Substitutions in a minibinder against UPF0102 protein AXF11_02725

The target is UPF0102 protein AXF11_02725.

Target sequence: MGKLRNNREIGFKYEEIAKKYLILRGLTYVESNFSSRYGEIDLIFKDVKNGEMLVFVEVKYRKNDFFGKAIEMVTKEKQNKILATSQVYILKNKWNSGIRYDIIGIDSFSNNIRWIKNAF

Starting binder sequence: SERIRELRAQLRRLANAIAYLAKLMGEAAREGSEGGDKVYKFLKEIRDNAKRMYAKTFKQLQAQIAAEQ

A model of the two together, with the target as the first chain:
Amino acid sequence: MGKLRNNREIGFKYEEIAKKYLILRGLTYVESNFSSRYGEIDLIFKDVKNGEMLVFVEVKYRKNDFFGKAIEMVTKEKQNKILATSQVYILKNKWNSGIRYDIIGIDSFSNNIRWIKNAF
Amino acid sequence: SERIRELRAQLRRLANAIAYLAKLMGEAAREGSEGGDKVYKFLKEIRDNAKRMYAKTFKQLQAQIAAEQ
């Protein structure tokens, strides 16, 4: 029924779902779509309950896949881009505490959400 | 302990970031242009900050291990 033809619009939809999910689970939203010349980070949060950690989130979703889990692993290449881009953010914001990298996977058929903390 | 595992994970992530930033610095240096020099200097600043975070985190790990003895 809803025909989402623009990949950016589809990705934005799932990023908003992930954002609301994480807020409901107690993370503090900071910003979305931080970019550097080395890559992009989908969502940035703080986890203040556990010693104040900065949480960088990659949002993954699946289309047209009946067999798999909602989440695909982030490739090593993508991990490196996220690592580099997050370090740009850390320097610019003078962050001195812990950091963490999470994955939110969304199954587009069931809308099941999986949160993998400390994914890489 | 869980705190020690978390500190070890933070060190691993910082080491991976430092290694990748060093790779990007090498790529910028090979360009040899004025733009490449500016990218190299920026990357070096980022990598040096990550090294400082690594050193701080390593001291925290040593202190935590000692405290749990």
């Amino acid at each position: 029924m809803g025909k989402l033809r623009n990949n950016r619009e589809i990705g934005f939809k799932y990023e908003e779902i992930a954002k609301k999910y994480l807020i409901l689970r107690g993370l503090t939203y900071v910003e979305s779509n931080f970019s550097s010349r080395y890559g992009e980070i989908d969502l940035i949060f703080k986890d203040v309950k556990n010693g104040e950690m900065l949480v960088f989130v990659e949002v993954k979703y699946r289309k047209n896949d009946f067999f798999g889990k909602a989440i695909e692993m982030v490739t090593k290449e993508k991990q490196n881009k996220i690592l580099a881009t997050s370090q740009v953010y850390i320097l610019k914001n003078k962050w001195n505490s812990g950091i963490r990298y999470d994955i939110i996977g969304i199954d587009s058929f069931s809308n099941n959400i999986r949160w993998i903390k400390n994914a890489f | 302990s869980e705190r020690i595992r978390e500190l070890r994970a933070q060190l691993r992530r910082l080491a991976n970031a430092i290694a990748y930033l060093a790779k990007l610095m090498g790529e910028a240096a090979r360009e040899g242009s004025e733009g490449g020099d500016k990218v190299y200097k920026f990357l070096k600043e980022i990598r040096d900050n990550a090294k400082r975070m690594y050193a701080k985190t390593f001291k925290q790990l040593q202190a935590q291990i000692a405290a749990e003895q």

All structures and outcomes here are computed predictions, not measurements, and real binding may differ.

The starting binder is the first baseline. L21->S replaces a helix 1 leucine that rests against target A84 and Q87. Relative to the baseline, it is predicted to disfavor complex formation. Serine makes no lasting contact, probably because it is too short and polar to cover this part of the target helix. L21 stays.

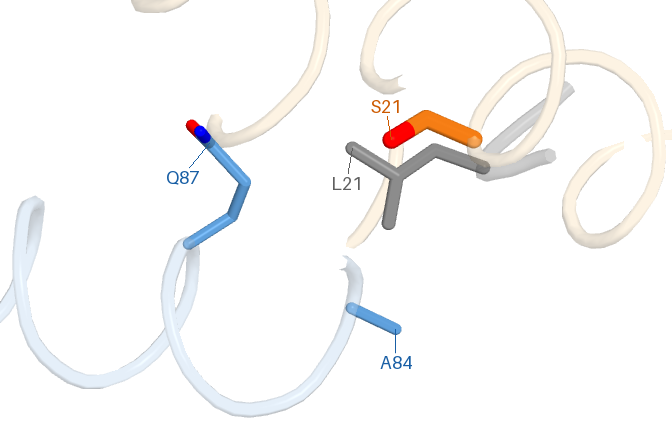
L21->S beside target A84 and Q87, with the old side chain gray, the new one orange and target residues blue. Throughout, dashed lines are the polar contacts of just the one model drawn; the text goes by what most predictions agree on, which may be fewer bonds.

L24->M changes a helix 1 leucine that touches target loop residue Y38. Were the binder to take it on, the expected result would be weaker binding. Methionine still meets Y38, but binder A17 and L21 both lose target Q87, suggesting that the longer side chain shifts how the helix sits. L24 stays.

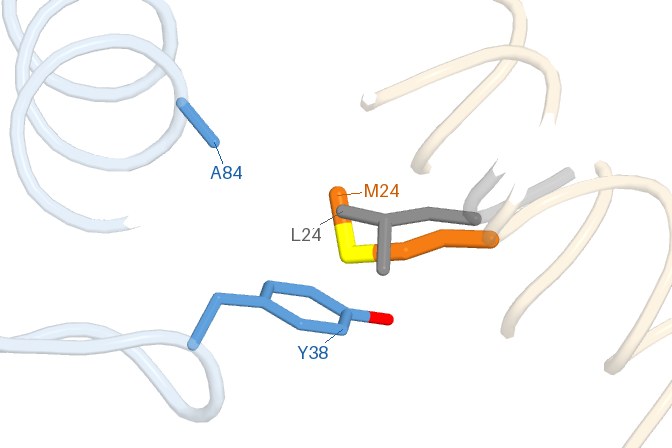
L24->M with target Y38 and A84.

F42->Y adds a hydroxyl to a helix 2 ring that lies against target V88. The substitution is favorable for predicted binding and enters the baseline. Tyrosine only grazes target Y38 and V88, and binder I46 loses V88, so the contacts do not explain the gain.

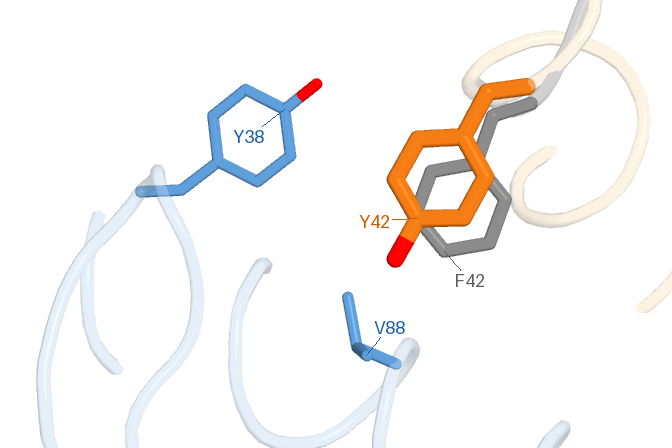
F42->Y with target Y38 and V88.

N49->I replaces a helix 2 asparagine in contact with target L91. The prediction makes it a loser for binding by a wide margin. The binder cannot be placed reliably on the target, leaving no contacts to interpret. A branched, nonpolar side chain may fit poorly here, and N49 is kept.

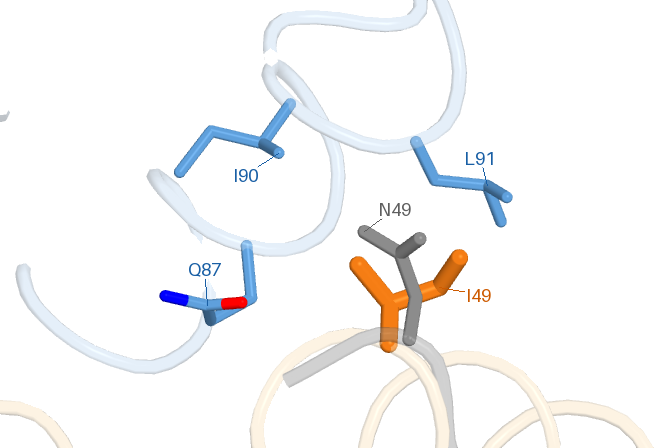
N49->I with target Q87, I90 and L91.

L43->Q puts an amide in place of a helix 2 leucine that leans on target Y38. In the baseline, it seems inconsequential for modelled binding. Glutamine keeps that contact and adds a hydrogen bond to Y38, while binder L21 loses target Q87. These changes may offset each other, and L43 stays.

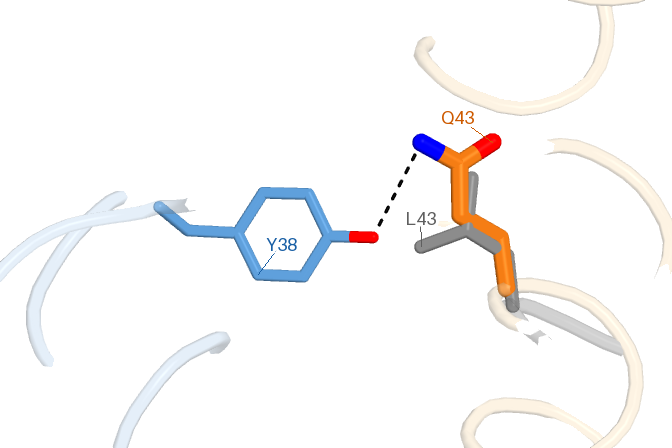
L43->Q with target Y38.

I46->L moves the branch point of a helix 2 side chain that touches target Q87 and L91 in the baseline. This variant is predicted to be a stronger binder and becomes the baseline. Leucine sits against target V88 and L91. Since size and hydrophobicity hardly change, a better shape match to these nonpolar residues is the likely reason.

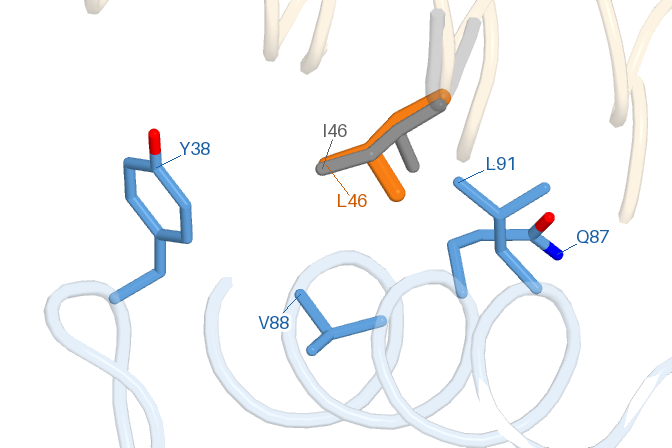
I46->L with target Y38, Q87, V88 and L91.

L24->W exchanges the leucine against target Y38 for a double ring. Relative to the baseline, it is computed to strongly disfavor complex formation. No dependable bound arrangement emerges. Taken with the methionine result, this suggests that the site has little tolerance for a longer or bulkier side chain, and L24 is retained.

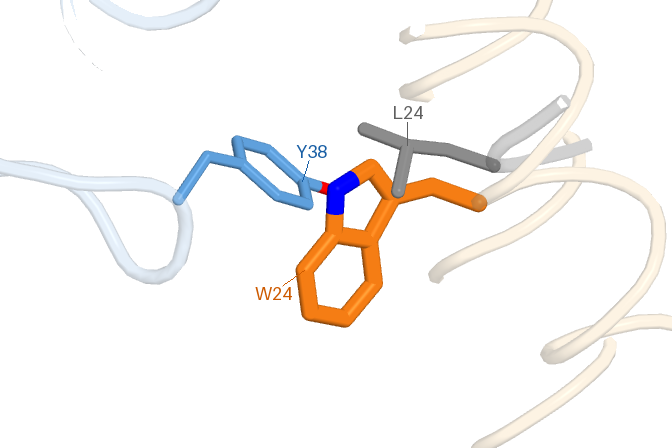
L24->W with target Y38.

Y20->K replaces a helix 1 tyrosine lying across target N80 and A84. Adopting it would bring a large loss of predicted binding. Lysine keeps N80 but no longer reaches A84. It also brings a positive charge near target K81, so repulsion may contribute. Y20 stays.

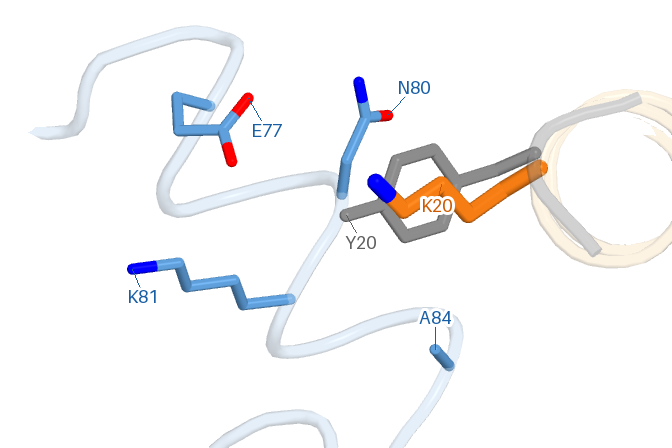
Y20->K with target E77, N80, K81 and A84.

R13->S shortens a helix 1 arginine that touches target Y101, N118 and F120, with hydrogen bonds to N118 and the F120 backbone. The substitution is favorable for computed binding and joins the baseline. Serine preserves the Y101 contact and the backbone bond. Binder A9, L14 and A17 also gain contacts with target N118, I99 and L83, respectively, so the smaller residue probably lets helix 1 settle closer.

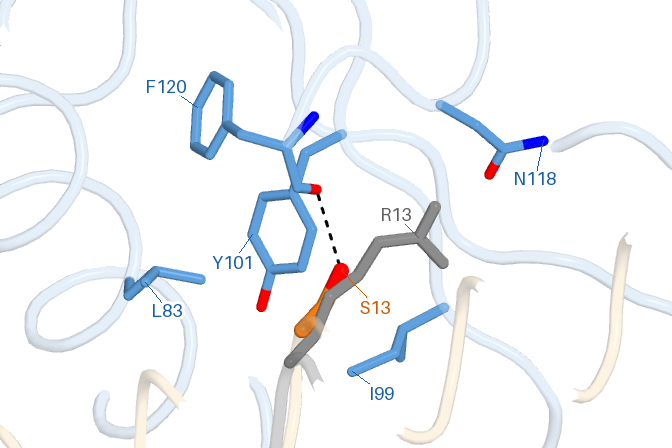
R13->S with target L83, I99, Y101, N118 and F120.

Q10->I replaces a helix 1 glutamine that meets target strand residue M53. Placed in the baseline, it appears to make little difference to predicted binding. Isoleucine also meets target M53, while binder E6 loses its hydrogen bond to target N118. Extra hydrophobicity apparently brings no net benefit, and Q10 stays.

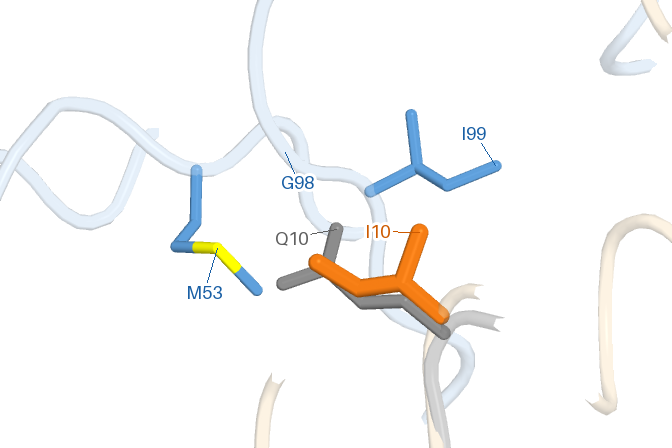
Q10->I with target M53, G98 and I99.

Q10->S puts a small polar residue in place of the same glutamine against target M53. The variant is expected to bind about as well as the baseline. Serine leaves that methionine and forms a hydrogen bond to the target I99 backbone, but binder E6 loses its bond to target N118 and binder A17 loses target L83. The trade seems even, and Q10 is kept.

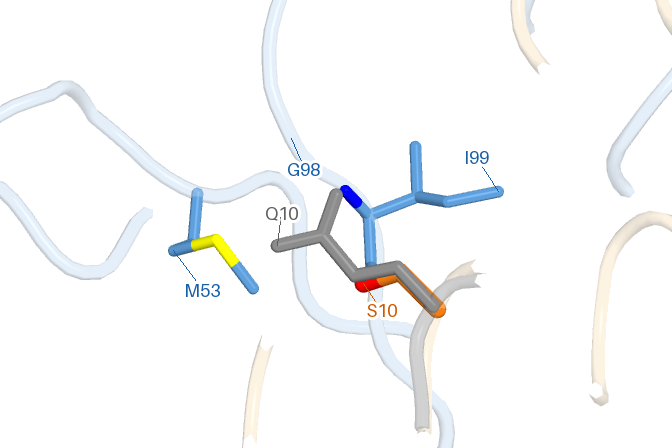
Q10->S with target M53, G98 and I99.

L21->Y places an aromatic ring where leucine touches target A84 and Q87. Against the baseline, it heavily disfavors complex formation in the model. Tyrosine retains both contacts and adds a hydrogen bond to the A84 backbone. However, binder Q10 moves from target M53 to G98 and I99, binder E6 loses its bond to target N118, and binder A17 loses target L83. The ring probably displaces helix 1 at a cost the new contacts cannot repay. L21 stays.

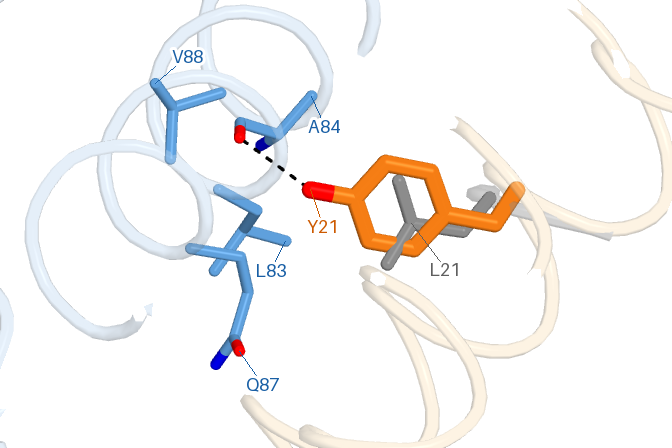
L21->Y with target L83, A84, Q87 and V88.

K56->R swaps a helix 2 lysine that forms a hydrogen bond to the backbone of target N96. With this substitution, essentially no change in binding is expected. Arginine merely brushes N96, suggesting that the original bond contributes little. The baseline keeps K56.

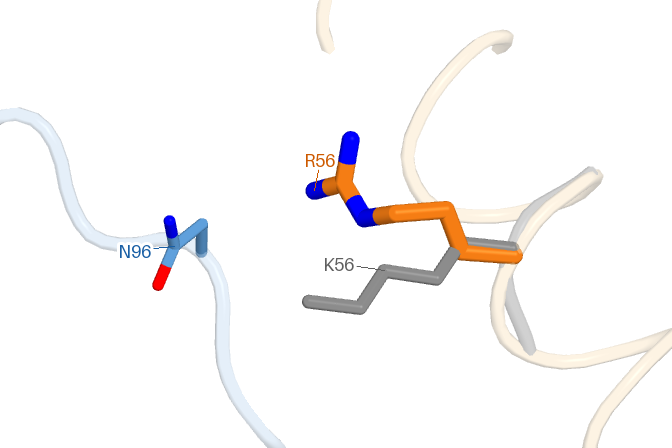
K56->R with target N96.

E45->R reverses the charge of a helix 2 residue resting on target L91. It is neutral for predicted binding. Arginine rests on L91 too, so the contact probably depends on the carbon portion of either side chain more than on its charge. E45 stays.

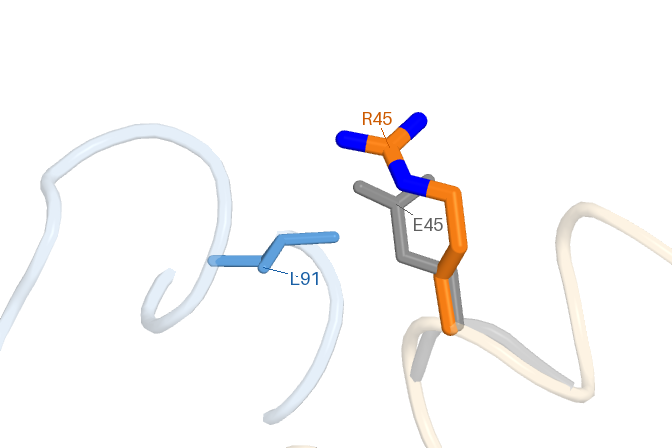
E45->R with target L91.

Y42->L removes the helix 2 ring, which now lightly touches target Y38, V88 and L91. The prediction counts it as neutral for binding the target. Leucine has no persistent contact, so tyrosine seems dispensable in this baseline. The earlier gain may reflect the removal of phenylalanine, though intervening substitutions make that uncertain. Y42 is kept.

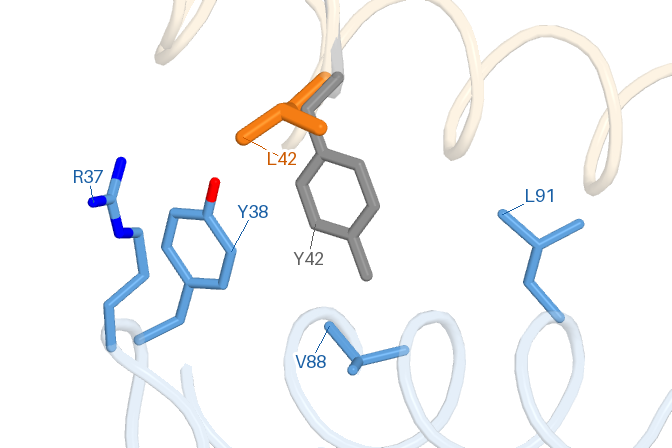
Y42->L with target R37, Y38, V88 and L91.

K56->N puts a shorter, uncharged residue in place of the lysine bonded to the target N96 backbone. In the baseline, it seems to have little consequence for computed binding. Asparagine makes no stable target contact, which again implies that this bond is expendable. K56 stays.

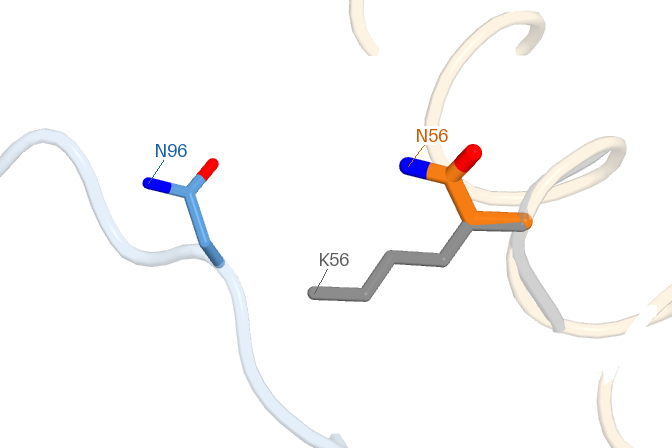
K56->N with target N96.

Y20->Q replaces the tyrosine on target N80 and A84 with an uncharged amide. This variant is predicted to be about as effective a binder as the baseline. Glutamine touches only N80, and binder L46 loses a contact it has in the baseline with target Q87. Since glutamine and lysine both give up A84, lysine's penalty more likely comes from its charge than from the missing ring. Y20 stays.

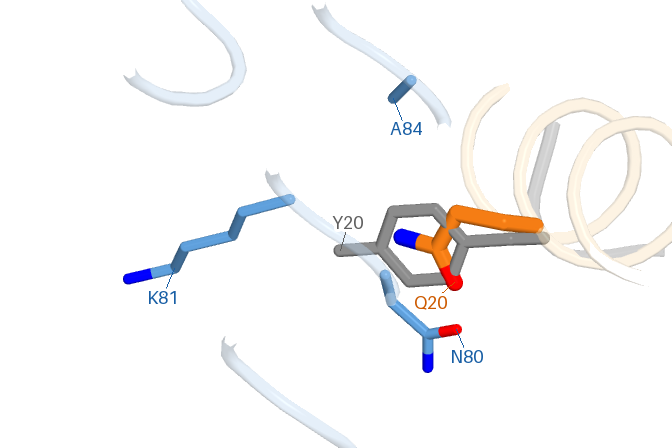
Y20->Q with target N80, K81 and A84.

The best design overall carries R13->S + F42->Y + I46->L. Its predicted binding is far better than that of the start, and its interface is modelled with confidence.

Final binder sequence: SERIRELRAQLRSLANAIAYLAKLMGEAAREGSEGGDKVYKYLKELRDNAKRMYAKTFKQLQAQIAAEQ

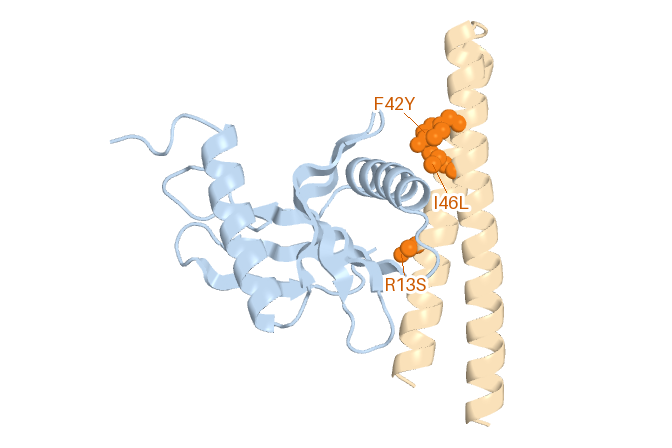
The final complex, with the target pale blue, the binder pale orange and binder S13, Y42 and L46 as orange spheres.

The predictions favor a binder that lays medium-sized nonpolar side chains against target Y38 and the helical stretch from L83 to L91. Leucine is the best residue tried at binder positions 21, 24 and 46. At binder position 13, a small serine is preferred to arginine, apparently because it keeps the bond to the target F120 backbone while letting its neighbors reach target L83, I99 and N118. Binder position 20 accepts uncharged tyrosine or glutamine, and position 49 favors asparagine over isoleucine. Position 42 does better with tyrosine than phenylalanine, though leucine serves about as well as tyrosine.

Binder positions 10, 43, 45 and 56 tolerate the substitutions tried, and an added hydrogen bond is no guarantee of better predicted binding. The predictions argue against serine or tyrosine at 21, longer or bulkier residues at 24, lysine at 20 and isoleucine at 49.